# Editing a nanobody against a bacterial HMA domain

An aspartate sits at the end of a helix in this bacterial HMA domain-containing protein, just before the chain turns into a loop. Together with nearby glutamates and hydrophobic side chains, it formed the site faced by a designed nanobody (VHH) of 126 residues. All structures and outcomes described here were computed, and none was measured in an experiment.

Target sequence: MTTVTYSIPNISCNHCVHTITMELTDMAGVSSVEADMEGKQATISFEPPATETGIKELLTEINYPVAG

Starting nanobody: QVQLVESGGGLVQAGDSLRLSCAASGRTDSLSAMAWFRQAPGKEREFVAAIRWMSGITYYADSVRGRFTISKDNAKNTVNLRMNSLKSEDTAIYYCAAASRGSTTRARDEEKYNYWGQGTQVTVSS

Residues are numbered sequentially along each chain, not by an antibody scheme.

In the starting design, the binder's CDR2 lay against the target's helices. Its Arg52 formed a salt bridge with target Glu23 and packed against target Ile62, while Ser55 hydrogen-bonded to the same glutamate. Binder Met54 rested on target Met22 and Asp26, binder Ile57 on target Ile62, and binder Tyr59 on target Glu61. From CDR3, Arg101 paired with target Asp26, Thr105 touched target Leu58, and the backbone of Ala107 hydrogen-bonded to target Glu61.

All edits were to the binder. Each mutant was made from the running best and compared with it.

## 1. Met54Arg, Gly102Tyr and Thr105Trp

This mutant, with one edit in CDR2 and two in CDR3, scored far above the starting design. Arg54 kept the methionine's packing against target Met22 and Asp26 and added a salt bridge to the aspartate. Arginine can do both because its charge sits at the end of a long aliphatic stem.

Gly102 had made no steady contact, whereas Tyr102 packed against target Ala28. At binder position 105, tryptophan lay against target Glu61, where threonine had touched Leu58. Binder Arg101 traded its packing on target Asp26 for hydrogen bonds to the backbones of Asp26 and Ala28, and binder Arg52 lost touch with target Ile62. The gain could not be assigned to any one edit, and all three were carried forward.

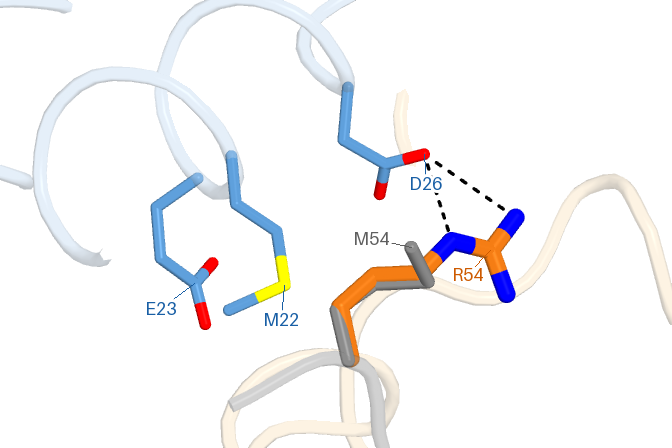
Met54Arg beside target Met22, Glu23 and Asp26, with the old side chain in gray, the new one in orange and target residues in blue. The close-ups each come from a single predicted structure, whose polar contacts are dashed; the text counts only contacts that most of the models share.

## 2. Ile57Thr

Ile57Thr in CDR2 was predicted to destabilize the complex severely. The binder's isoleucine had packed against target Ile62, and with threonine the nanobody could not be placed reliably. Threonine keeps the branched shape but is shorter and carries a hydroxyl, so it was probably a poor partner for that hydrophobic side chain. Ile57 stayed.

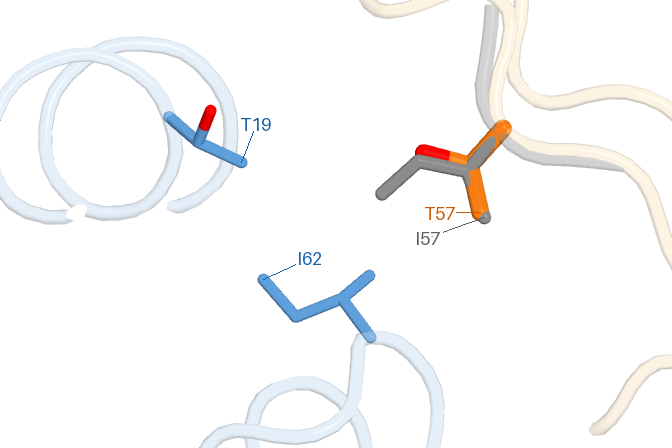
Ile57Thr, laid onto the earlier design's pose, with target Thr19 and Ile62.

## 3. Arg54Ile

With Arg54Ile, the modelled interface deteriorated sharply. The binder's arginine had supplied packing against target Met22 and a salt bridge to target Asp26, while the mutant gave no dependable pose. Isoleucine cannot pair with a carboxylate, which may have been costly in this setting. The edit was dropped.

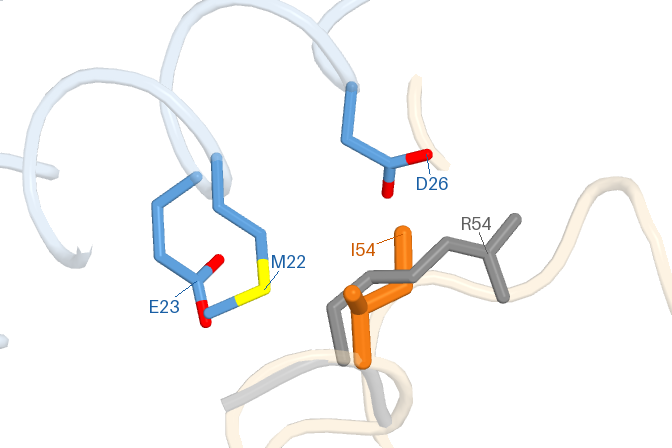
Arg54Ile, overlaid on the earlier design's pose, with target Met22, Glu23 and Asp26.

## 4. Ser32Thr

The CDR1 edit Ser32Thr was predicted to improve binding. Serine had only grazed target Asp26, but threonine hydrogen-bonded to it, and binder Arg101 regained its packing against that aspartate. Both serine and threonine carry a hydroxyl, so the added methyl group may have helped by holding it in a useful orientation. This mutant became the running best.

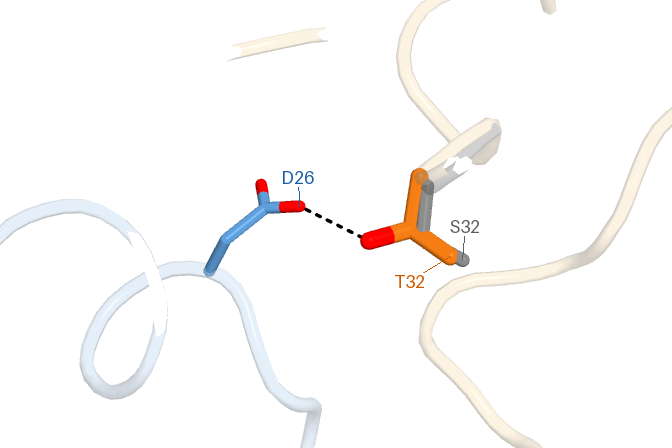
Ser32Thr next to target Asp26.

## 5. Thr32Ser, Arg54Met and Ser103Pro

Together, these edits scored far below the running best, and no convincing pose emerged. The first two restored starting residues, undoing the changes that had given the binder a hydrogen bond and a salt bridge to target Asp26. Binder Ser103 had no steady target contact, but proline restricts the backbone and could have reshaped CDR3. Any of these effects might have contributed, and none of the edits was kept.

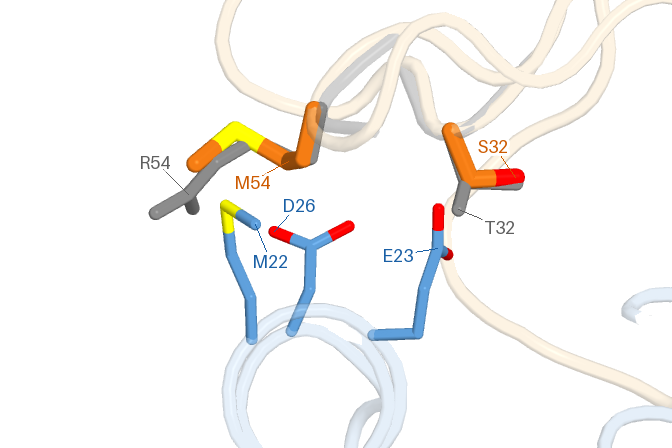
Arg54Met and Thr32Ser with target Met22, Glu23 and Asp26.

## 6. Arg54Ile with Thr32 present

Arg54Ile, now made in the design carrying Thr32, was predicted to impair binding greatly. Again the arginine's contacts with target Met22 and Asp26 gave way to an uncertain placement. The threonine's hydrogen bond apparently could not make up for the missing arginine, so Arg54 remained.

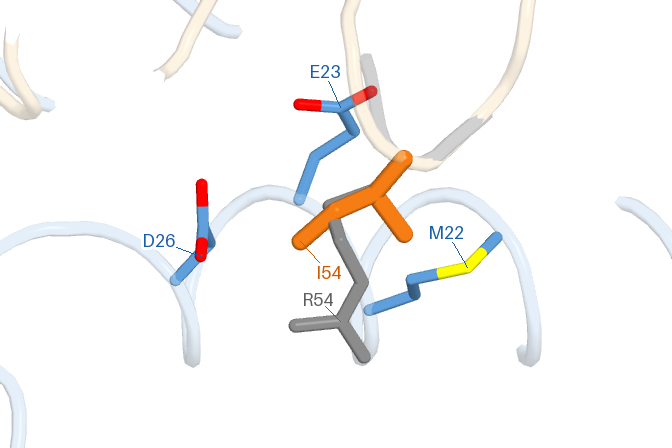
Arg54Ile, superimposed on the earlier design's pose, near target Met22, Glu23 and Asp26.

## 7. Arg52Tyr, Arg106Gln and Ala107Arg

The modelled interface deteriorated badly under this combination. In the running best, binder Arg52 paired with target Glu23, while binder Arg106 formed a salt bridge with target Glu57 and packed against Glu61. Neither tyrosine nor glutamine replaces a positive charge.

Binder Ala107 had bonded to target Glu61 through its backbone, an interaction that a new side chain would not directly strengthen. With no trustworthy pose, the three effects could not be separated, and the mutant was set aside.

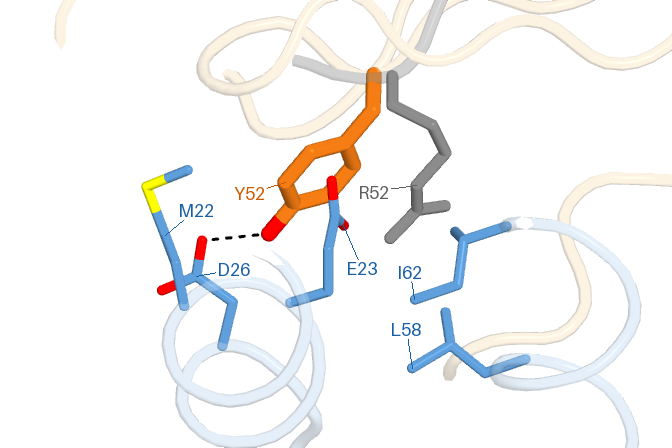
Arg52Tyr with target Met22, Glu23, Asp26, Leu58 and Ile62.

## 8. Arg106Tyr

On its own, Arg106Tyr in CDR3 was predicted to destabilize the complex greatly, and the nanobody's position became uncertain. A tyrosine ring might imitate the arginine's packing against target Glu61, but not its salt bridge to target Glu57. Like the preceding mutant, this one was consistent with a need for positive charge beside those glutamates. Arg106 was retained.

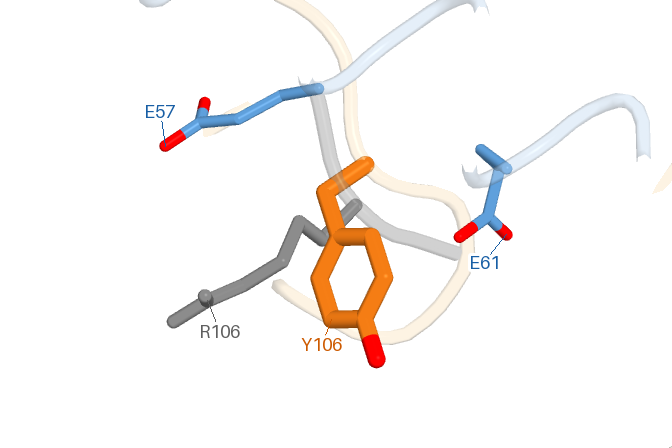
Arg106Tyr beside target Glu57 and Glu61.

## 9. Arg52Trp

Arg52Trp fell far below the running best. The binder's arginine had both packed against target Glu23 and paired with its charge, whereas the tryptophan mutant had no well-defined pose. Tryptophan is neutral, broad and rigid, like the tyrosine tried here earlier, so lost charge, poor fit or both may have been responsible. The running best was unchanged.

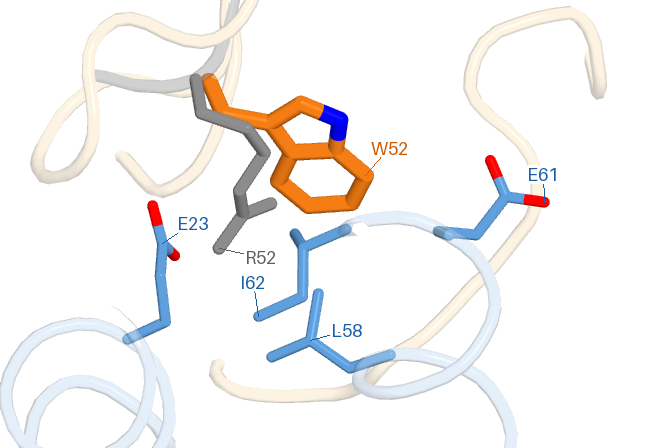
Arg52Trp, laid onto the earlier design's pose, with target Glu23, Leu58, Glu61 and Ile62.

## 10. Trp53Leu, Arg54Ile and Trp105Tyr

These three edits were predicted to impair binding substantially. This time a pose could be examined. Binder Ile54 still packed against target Met22 and Asp26, but without the salt bridge. Binder Trp105, which in the running best covered target Leu58 and Glu61, gave way to a tyrosine that touched target Met27 instead. Neither residue at binder position 53 made steady contact.

Elsewhere, the backbone of binder Ser55 lost its hydrogen bond to target Glu23, and that of Arg101 lost its bond to target Ala28. Arg54Ile had already caused a large drop alone, so the cost of the other two edits remained unknown. All were discarded.

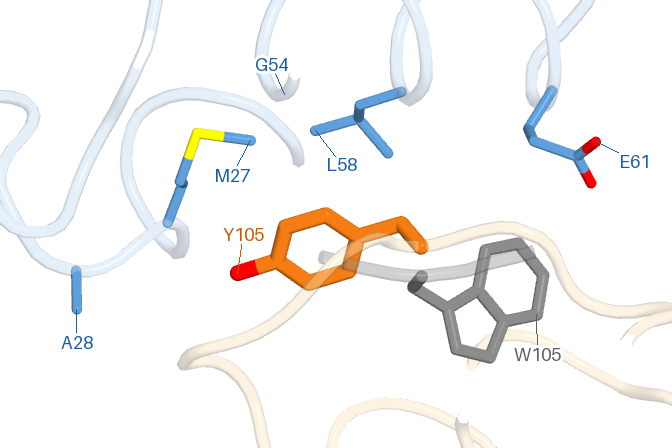
Trp105Tyr among target Met27, Ala28, Gly54, Leu58 and Glu61.

## 11. Leu31Ile

Leu31Ile in CDR1 was predicted to stabilize the complex. The contacts did not explain why, since both side chains only brushed target Asp26. Isoleucine branches closer to the backbone and might have steadied the loop bearing Thr32, though that is conjecture. The edit joined the running best.

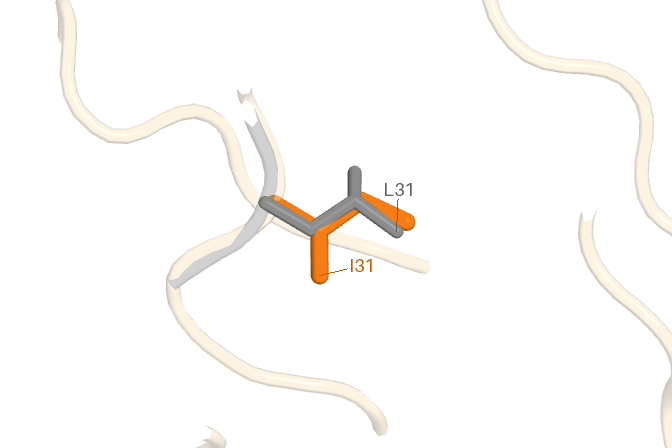
Leu31Ile, with no target residue close enough to be drawn.

## 12. Tyr59Met

The Tyr59Met mutant scored about level with the running best. In CDR2, tyrosine had packed against target Glu61 and hydrogen-bonded to its backbone, whereas methionine made only marginal contact. Meanwhile, binder Arg52 regained its packing on target Ile62, perhaps offsetting the loss. The tyrosine's hydrogen bond thus seemed dispensable, but with no gain from the edit, Tyr59 stayed.

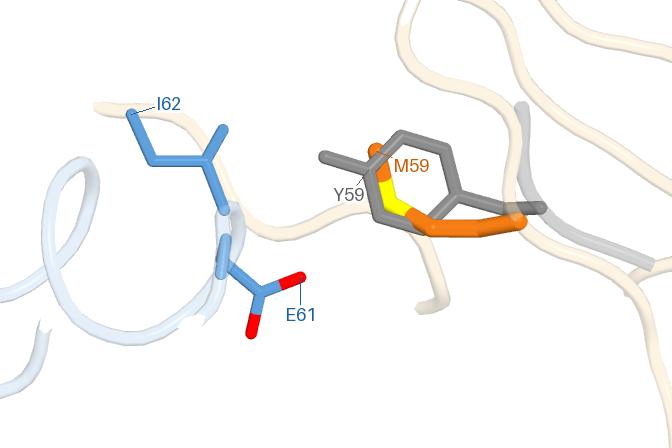
Tyr59Met with target Glu61 and Ile62.

## 13. Ile31Leu, Trp53Leu and Arg54Ile

This combination scored far below the running best and yielded no reliable pose. It reversed the favorable edit at binder position 31, shrank a side chain with no steady target contact at 53, and removed the arginine paired with target Asp26. Earlier mutants suggested that the last change could have been enough by itself. Nothing was carried forward.

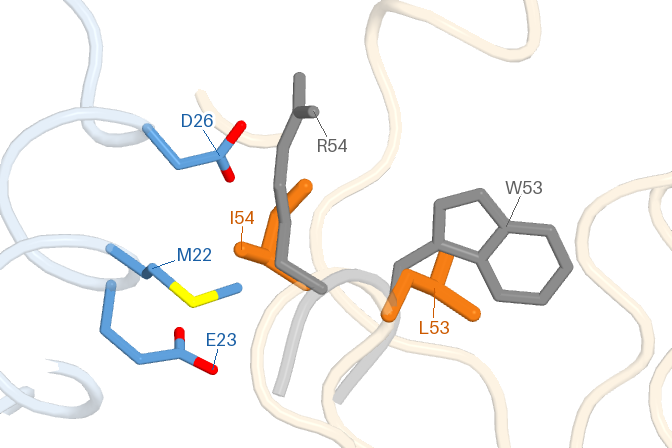
Arg54Ile and Trp53Leu with target Met22, Glu23 and Asp26.

## 14. Arg54Ile with Ile31 and Thr32 present

Made alone in the updated running best, Arg54Ile was predicted to destabilize the complex severely. Where arginine had engaged target Met22 and Asp26, isoleucine left the binding mode unresolved. Even with both CDR1 edits, the design seemed to depend on Arg54, which was kept.

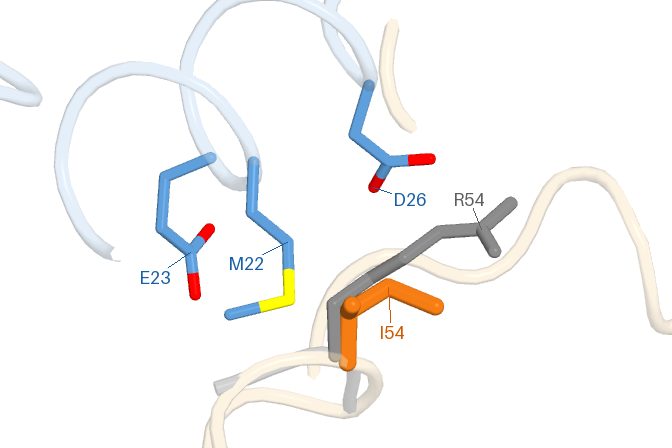
Arg54Ile, placed on the earlier design's pose, beside target Met22, Glu23 and Asp26.

## 15. Thr32Ser, Arg54Ile and Tyr59Met

These edits left predicted binding essentially unchanged. Binder Ser32 lost the hydrogen bond to target Asp26, and Met59 only skimmed target Glu61. The salt bridges from binder positions 54 and 101 to Asp26 disappeared, as did the packing of Arg101 on target Ala28.

In exchange, binder Ile54 packed against target Glu23 as well as Met22 and Asp26. Binder Arg52 reached target Leu58 and Ile62, and binder Thr104 touched target Gly54. Broader packing may have compensated for the lost polar bonds, which would make the cost of isoleucine depend on its surroundings. Which companion edit allowed this was unclear, and the running best stood.

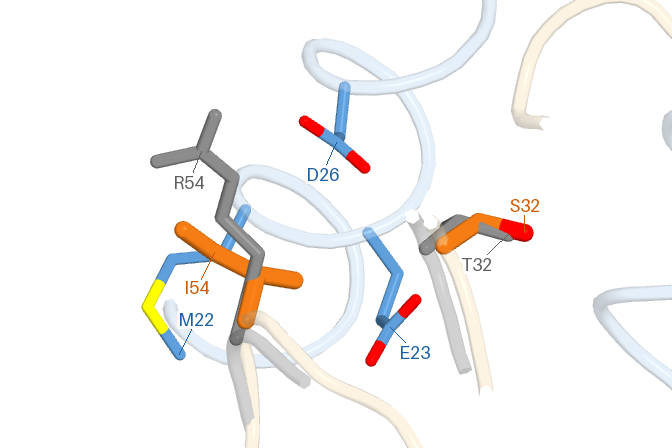
Arg54Ile and Thr32Ser near target Met22, Glu23 and Asp26.

## 16. Arg101Glu

With the charge reversal Arg101Glu in CDR3, the modelled interface deteriorated sharply. The arginine had formed a salt bridge with target Asp26, and had both packed against and hydrogen-bonded to the backbones of Asp26 and Ala28. Glutamate only grazed target Met27 and Ala28, and binder Thr32 also lost its hydrogen bond to Asp26. Repulsion between the carboxylates probably disturbed this whole corner of the interface. The edit was not adopted.

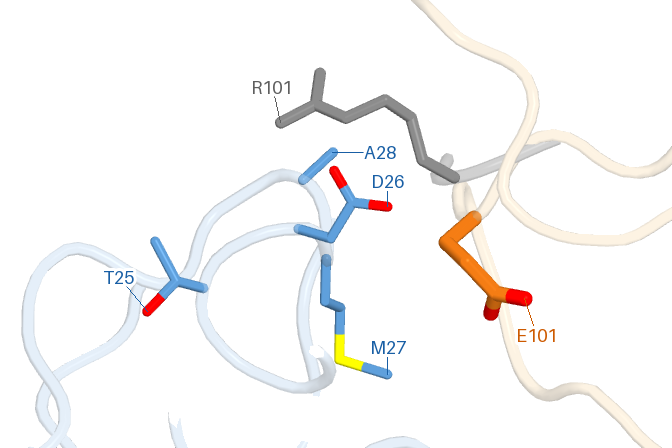
Arg101Glu with target Thr25, Asp26, Met27 and Ala28.

## What the predictions favor for this target

The overall best was mutant 11, which carried Leu31Ile, Ser32Thr, Met54Arg, Gly102Tyr and Thr105Trp. It scored far above the start and had a confidently modelled interface.

Final nanobody: QVQLVESGGGLVQAGDSLRLSCAASGRTDSITAMAWFRQAPGKEREFVAAIRWRSGITYYADSVRGRFTISKDNAKNTVNLRMNSLKSEDTAIYYCAAASRYSTWRARDEEKYNYWGQGTQVTVSS

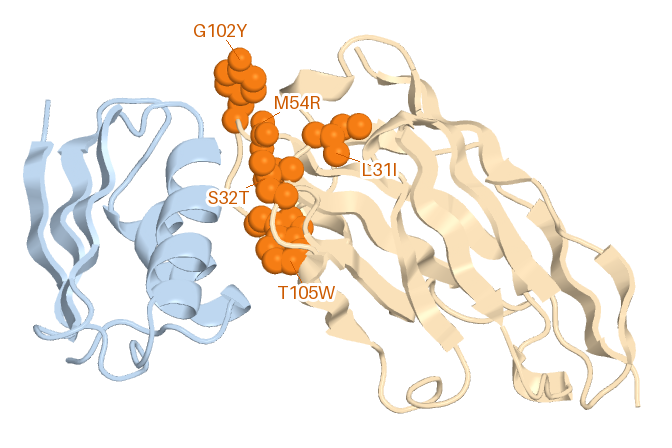
The final complex, with the target in pale blue, the binder in pale orange and side chains that differ from the start as orange spheres.

Above all, the predictions favored long, positively charged side chains facing the target's carboxylates. Target Asp26 was the hub, met by binder Arg54 and Arg101 and by a hydrogen bond from Thr32. Binder Arg52 paired with target Glu23, supported by Ser55, and binder Arg106 paired with target Glu57.

Around these pairs, the models favored hydrophobic Ile57 against target Ile62 and, for unclear reasons, isoleucine at binder position 31. The aromatic Tyr102 and Trp105 covered target Ala28 and Glu61, though their separate contributions were never isolated. Binder position 59 accepted either tyrosine or methionine.

The predictions argued against an acidic residue at binder position 101, aromatic replacements for Arg52 or Arg106, and a small polar residue at 57. They also disfavored replacing Arg54 with isoleucine, which broke even only in a mutant where packing broadened elsewhere.